The target was the Phage-Barnase-EndoU-ColicinE5/D-RelE like nuclease 3 domain-containing protein from Flavobacterium.

Target sequence: MENEIKQLVEFAKNSKSPVNSKFQICIIDEMEAETIEIKTGFKLVGFKRIIDKFGINHTLKNHGNEDIEKRRGQIAITEEDFELVPQIVKSQNIIYVSKNRMGNHIILYEAIINATFYYVEEVRKGKKELCMATMYKRKPTIIK

Starting minibinder sequence: MENLSKEQRKLFKKVAKKNNLTEEEVLLLFTLEGKSQFGVDSSSEEALKEVSKLDVEDMAEYIENGKDLEELIKKKQ

Predicted starting complex, target first:
Amino acid sequence: MENEIKQLVEFAKNSKSPVNSKFQICIIDEMEAETIEIKTGFKLVGFKRIIDKFGINHTLKNHGNEDIEKRRGQIAITEEDFELVPQIVKSQNIIYVSKNRMGNHIILYEAIINATFYYVEEVRKGKKELCMATMYKRKPTIIK
Amino acid sequence: MENLSKEQRKLFKKVAKKNNLTEEEVLLLFTLEGKSQFGVDSSSEEALKEVSKLDVEDMAEYIENGKDLEELIKKKQ
Repeated sequence: MENEIKQLVEFAKNSKSPVNSKFQICIIDEMEAETIEIKTGFKLVGFKRIIDKFGINHTLKNHGNEDIEKRRGQIAITEEDFELVPQIVKSQNIIYVSKNRMGNHIILYEAIINATFYYVEEVRKGKKELCMATMYKRKPTIIK
Repeated sequence: MENLSKEQRKLFKKVAKKNNLTEEEVLLLFTLEGKSQFGVDSSSEEALKEVSKLDVEDMAEYIENGKDLEELIKKKQ
């Protein structure tokens, strides 16, 4: 899985084509769907969780610059950070739910790995997909 | 690329030209989709074998419109 994500990231960075490409991380099973429903009210059993070229490039554009992220109190996202997405979503630590400009729900995850990651996925009801919208990271929160 | 059949190379060349992709990029896209449908542990050969059943128009629908590759393969039988 990490190798396939790495290959997708390389394609997203280097391709001159407007063609999108996607990779399915998992399908939301009944147990994960129950956890999501308790926290969000969304019934997502059978949805495909995906990462795609658009989400990768959007993330790198908005959160991949060291100087800009430093001014935001954040650490720049690297190409290698996308390989952590399966681990981030496995935590199921949902901290925020909202809607984007198109009226689609978004779900924000927080996970502490080598940094505190914030991962946003969009609920696409028509396609039954959960698609990565963006990701950013900060130095780990001090836990007392 | 060297492990592709003549039919696969011809298909990938047409898809690449139509979509402003290299043949290597086309190989990658279809390999990733095949692994999504058949599991990430499946070999690239297994993934590509099923994808090679599609014609250029089916591939364009997958690439441009996000149509499910598994559904497209079933239509070709």

All structures and binding changes here were computed rather than measured, and reflect how a structure prediction model judged each variant's interface.

Step 1 changed binder arginine 9 to lysine, leucine 29 to isoleucine and glutamate 33 to alanine, and predicted binding improved. In helix 2, Ile29 kept leucine's packing against target Phe11 but not Ser21. Position 33 still grazed target Lys22, and position 9 had no steady partner. Binder Leu21 traded target Phe11 and Ser17 for Val19, and binder Asn19 lost its hydrogen bond to Ser17. These contacts did not explain the gain, but all three swaps entered the incumbent, the best design so far.

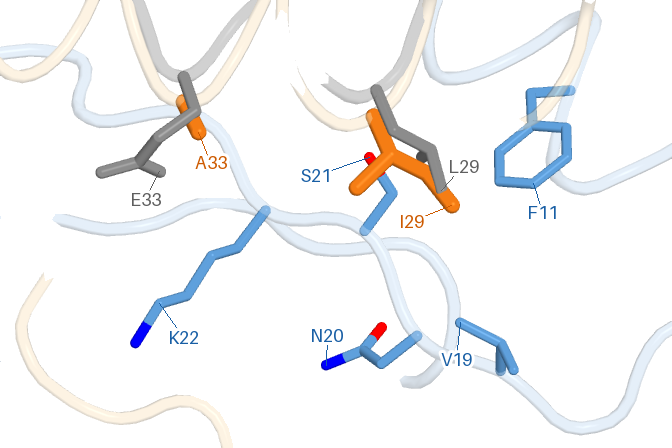
Leucine 29 to isoleucine and glutamate 33 to alanine (old side chains gray, new orange), with target Phe11, Ser21 and Lys22 in blue. In every panel, a dashed line is a polar contact in that particular model; the discussion ignores those that don't recur across predictions.

Step 2 swapped serine 36 to glycine, and the modelled interaction got stronger. This helix 2 serine had packed against target Gln24 and hydrogen-bonded to its backbone. Glycine bonded to Gln24 through its own backbone, while binder Leu32 lost target Phe23. Having no side chain may have eased the main chain's approach. Gly36 was kept.

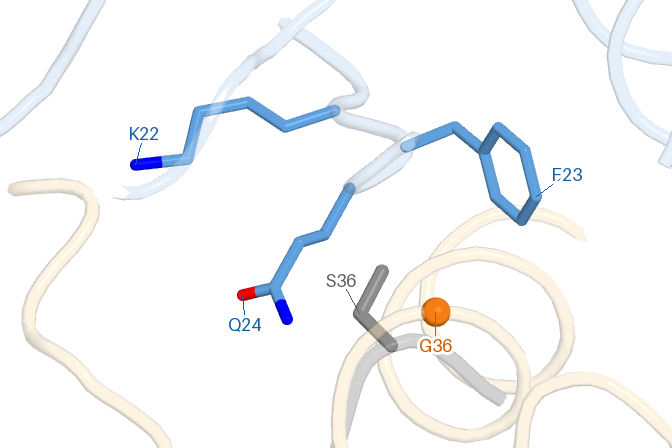
Serine 36 to glycine, beside target Lys22, Phe23 and Gln24.

Step 3 paired glutamine 37 to valine with aspartate 55 to tyrosine; predicted binding was greatly reduced. Gln37 in helix 2 had brushed target Gln24, and loop residue Asp55 had no steady contact. The variant could not be placed reliably. Valine's low helix propensity was one possible cause.

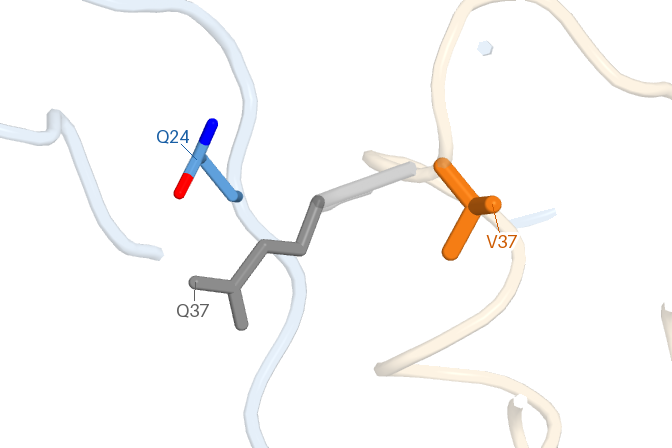
Glutamine 37 to valine near target Gln24, overlaid on the earlier pose.

In step 4, leucine 32 to tyrosine with glycine 36 to alanine was computed to be highly unfavorable. Leu32 had rested against target Glu4 and Leu8, a helical turn from Gly36 and its bond to target Gln24. No dependable binding mode emerged. Both swaps added bulk, perhaps crowding this face of helix 2.

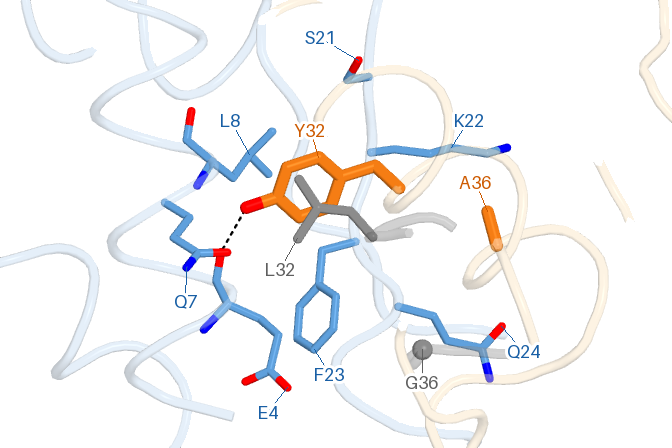
Leucine 32 to tyrosine and glycine 36 to alanine, with target Glu4, Leu8, Phe23 and Gln24.

Step 5 changed glycine 34 to valine and serine 44 to asparagine, and the modelled interface improved. Neither position, in helices 2 and 3 respectively, held a steady target contact before or after. Binder Asn19 gained a backbone hydrogen bond to target Ser17 and packing against Val19, and binder Leu21 regained target Phe11. Backbone bonds from binder Asn65 and Gly66 to target Lys127 and Lys22 disappeared. The benefit seemed indirect, and both swaps joined the incumbent.

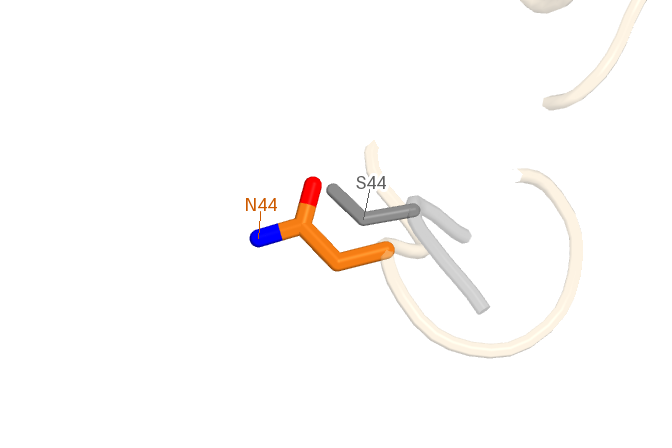
Serine 44 to asparagine, with no target residue near enough to draw.

Step 6 combined asparagine 19 to tyrosine, serine 42 to asparagine and glycine 66 to aspartate. The modelled interaction became much weaker. Asn19 in helix 1 had engaged target Ser17 and Val19, whereas the two loop residues only skimmed the target. With the variant's placement uncertain, either tyrosine's bulk or the loss of a flexible glycine was a plausible cause.

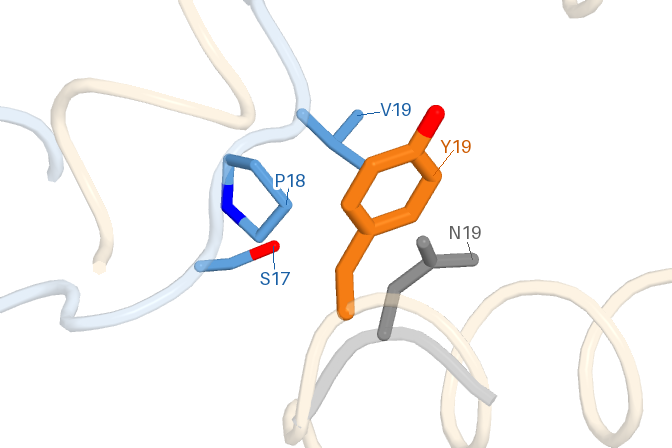
Asparagine 19 to tyrosine on the earlier pose, near target Ser17, Pro18 and Val19.

Step 7, serine 42 to valine alone, reduced predicted binding. The loop serine had grazed target Glu4, while valine found no steady partner. Binder Val40 gained packing against target Glu4 and Phe23, but binder Glu70 lost its salt bridge to target Lys48, which may have mattered more.

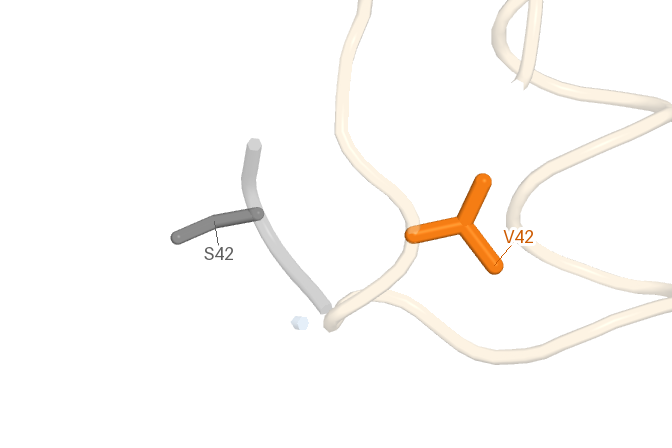
Serine 42 to valine, with the old binder laid onto the new pose and no target residue nearby.

Step 8 changed asparagine 20 to glycine, glycine 36 to serine and serine 43 to glycine, and the modelled interface deteriorated sharply. Ser36 recovered its original contacts with target Gln24. Position 20 lost faint contact with target Lys16 and Ser17, and position 43 still had no steady partner. The contacts explained little, though two new glycines might have loosened the loops.

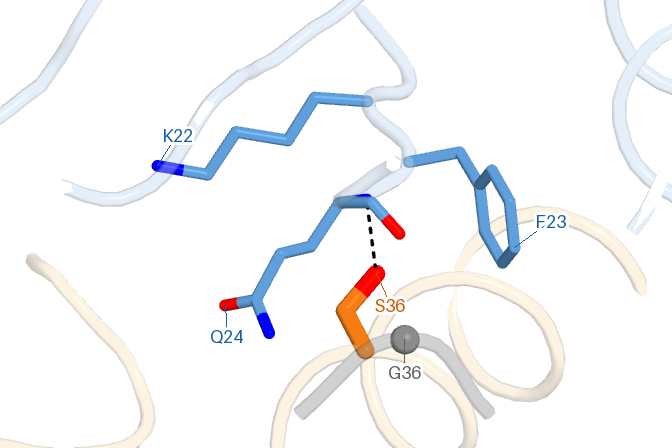
Glycine 36 to serine, facing target Lys22, Phe23 and Gln24.

For step 9, lysine 35 to asparagine, glycine 36 to threonine and aspartate 41 to asparagine were together computed to be very unfavorable. In helix 2, Lys35 had formed a salt bridge with target Glu4, which binder Asp41 only brushed. No trustworthy complex was predicted. Asparagine lacked lysine's charge and reach, and branched threonine may have obstructed the approach to target Gln24.

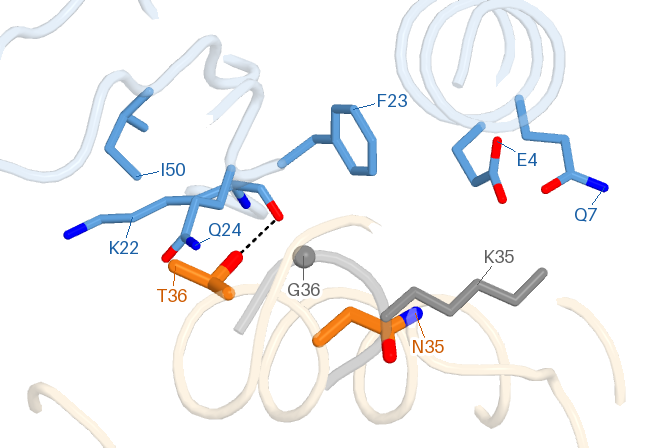
Glycine 36 to threonine and lysine 35 to asparagine, with target Glu4, Phe23 and Gln24.

Step 10 swapped glutamine 37 to isoleucine and glutamate 70 to phenylalanine; predicted binding was severely reduced. Gln37 had lightly touched target Gln24 and Lys48, and Glu70 in helix 5 had paired with that lysine's charge. The new contacts were unresolved, but two hydrophobic side chains probably suited this polar patch poorly.

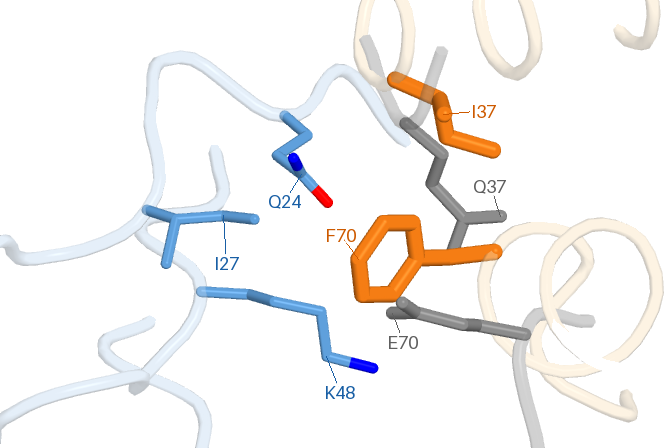
Glutamate 70 to phenylalanine and glutamine 37 to isoleucine, near target Gln24, Ile27 and Lys48.

With leucine 32 to valine and lysine 35 to leucine in step 11, the modelled interaction got far weaker. Both original residues had packed against target Glu4, and Leu32 also against target Leu8. The variant found no convincing pose. Leucine could not replace lysine's salt bridge, and valine may have been too short to reach the target helix.

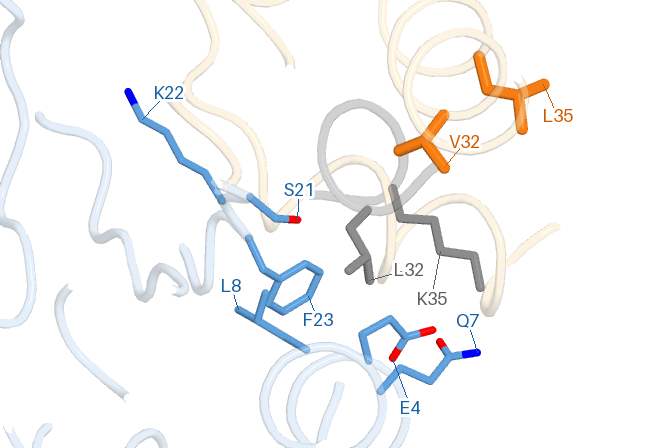
Leucine 32 to valine and lysine 35 to leucine on the earlier pose, beside target Glu4, Gln7 and Leu8.

Step 12 brought asparagine 20 to glutamine, leucine 32 to aspartate and serine 42 to lysine, and the modelled interface deteriorated badly. Of the three original residues, only Leu32 had made firm contact. The new arrangement was uncertain, but aspartate would be expected to fit poorly between the target's acidic Glu4 and nonpolar Leu8.

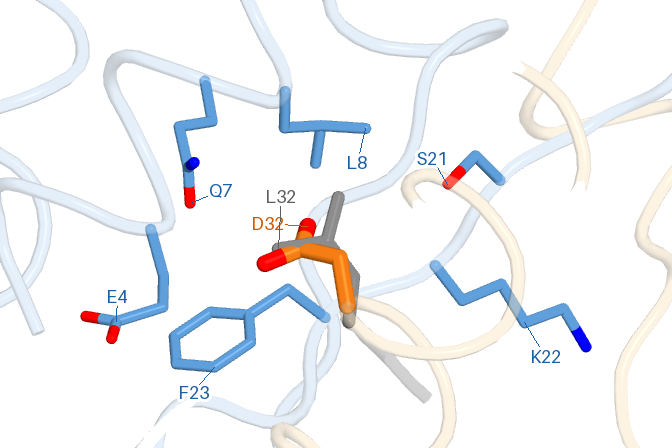
Leucine 32 to aspartate on the earlier pose, with target Glu4, Leu8 and Phe23.

Step 13 changed glutamate 25 to serine, serine 42 to histidine and glutamate 70 to tyrosine, greatly reducing predicted binding. Glu25 in helix 2 had lain against target Phe11, and Glu70 had bridged to target Lys48. No reliable pose remained. Serine's shorter reach or tyrosine's lack of charge could have contributed, as could the bulkier loop histidine.

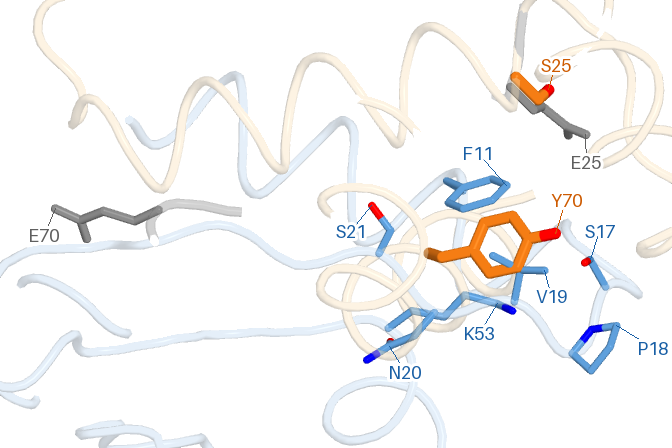
Glutamate 25 to serine and glutamate 70 to tyrosine on the earlier pose, with target Phe11, Val19 and Lys53.

In step 14, lysine 35 to arginine was computed to be unfavorable. Arginine preserved both the packing and the salt bridge with target Glu4, but binder Glu70 lost its bridge to target Lys48. Positive charge alone seemed insufficient, perhaps because the larger group shifted the binder.

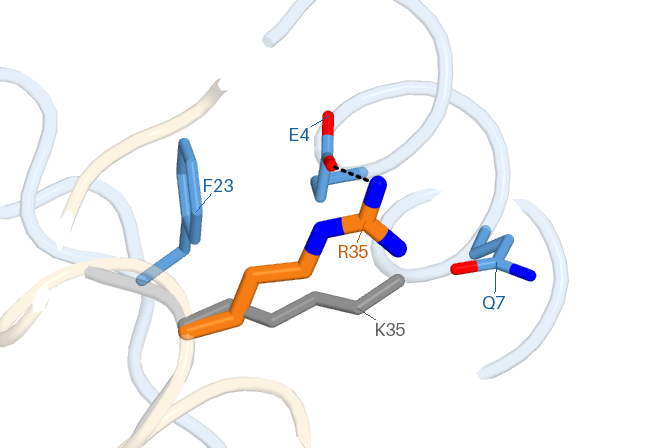
Lysine 35 to arginine, near target Glu4, Gln7 and Phe23.

Step 15 made the single swap glycine 36 to serine, and the modelled interaction got weaker. Serine kept the backbone bond to target Gln24 and added packing and further hydrogen bonding there, while binder Leu32 and Val40 gained target Phe23. The added contacts did not account for the outcome, which agreed with step 2 in favoring glycine.

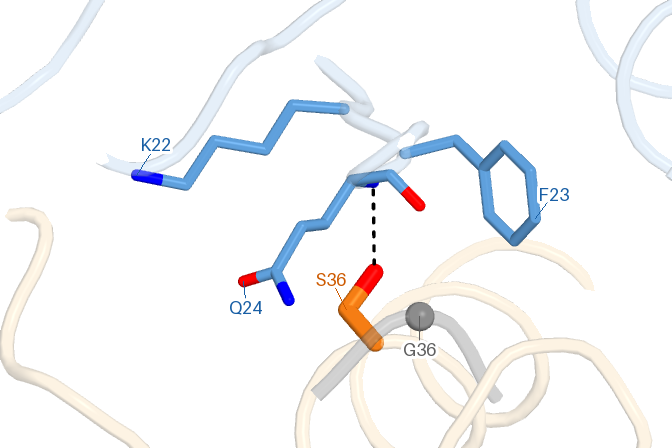
Glycine 36 to serine, alongside target Lys22, Phe23 and Gln24.

Step 16 swapped leucine 21 to alanine, and predicted binding improved. The loop leucine had packed against target Phe11, Ser17 and Val19, whereas alanine merely grazed Ser17. However, binder Ile29 now reached target Val19, and binder Gln37 settled against target Gln24. The smaller residue may have let helix 2 seat better. Ala21 entered the incumbent.

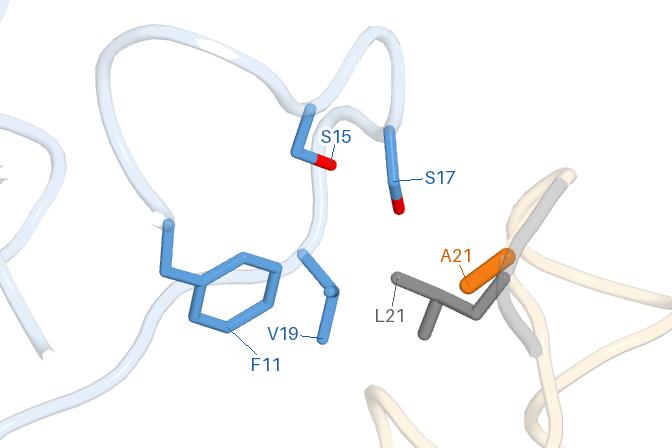
Leucine 21 to alanine, with target Phe11, Ser15, Ser17 and Val19.

Step 17 paired asparagine 20 to glycine with leucine 48 to phenylalanine, and the modelled interface deteriorated greatly. Gly20 only skimmed target Ser17 and Pro18, and binder position 48, in helix 3, still had no steady target contact. Binder Ala21 gained target Val19, and binder Glu25 hydrogen-bonded to target Ser15 and Ser17, but binder Asn19 and Gln37 lost their holds. A looser loop or disturbed packing within the binder might have been responsible.

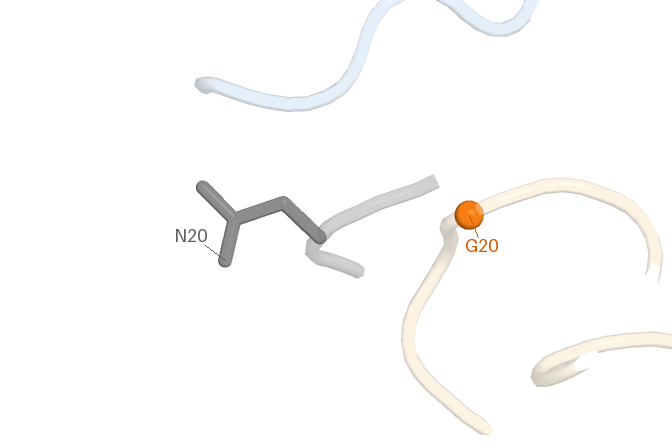
Asparagine 20 to glycine, with the old binder laid onto the new pose and no target residue in range.

The incumbent from step 16 was the best design overall, with predicted binding far stronger than at the start and a confidently modelled interface. It carried Lys9, Ala21, Ile29, Ala33, Val34, Gly36 and Asn44.

Final sequence: MENLSKEQKKLFKKVAKKNNATEEEVLLIFTLAVKGQFGVDSSNEEALKEVSKLDVEDMAEYIENGKDLEELIKKKQ

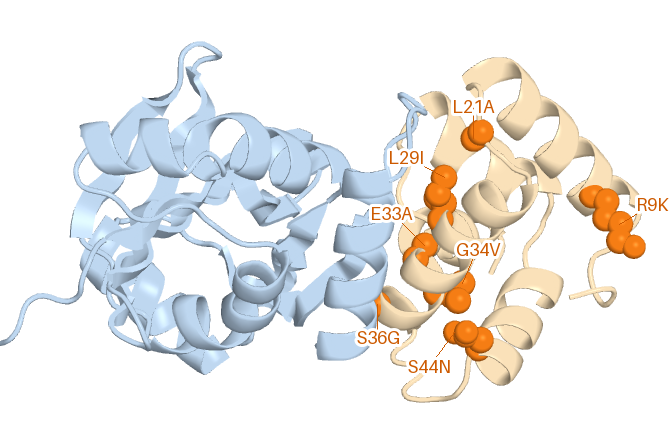
The final complex, with the target pale blue, the binder pale orange and the changed side chains as orange spheres.

The predictions favored an interface carried by binder helix 2. Glu25, Leu28 and Ile29 supplied aliphatic surface to target Phe11, with Ile29 also reaching target Val19 and Ser21, while Leu32 covered target Glu4 and Leu8. Complementary charges accompanied this packing: binder Lys35, preferred over arginine, met target Glu4, and acidic binder Asp68 and Glu70 met target Lys48. Polar binder Gln37 lay against target Gln24, and binder Asn19 held target Ser17 through a backbone hydrogen bond.

Single swaps favored small residues at two binder sites, glycine over serine at 36 and alanine over leucine at 21, even though the larger residues touched more of the target themselves. The predictions argued against valine at 42 and against combinations that replaced Leu32, removed the charge at 35 or 70, put a branched hydrophobic residue at 37 or added loop glycines, although those combinations could not fix the blame on any one swap.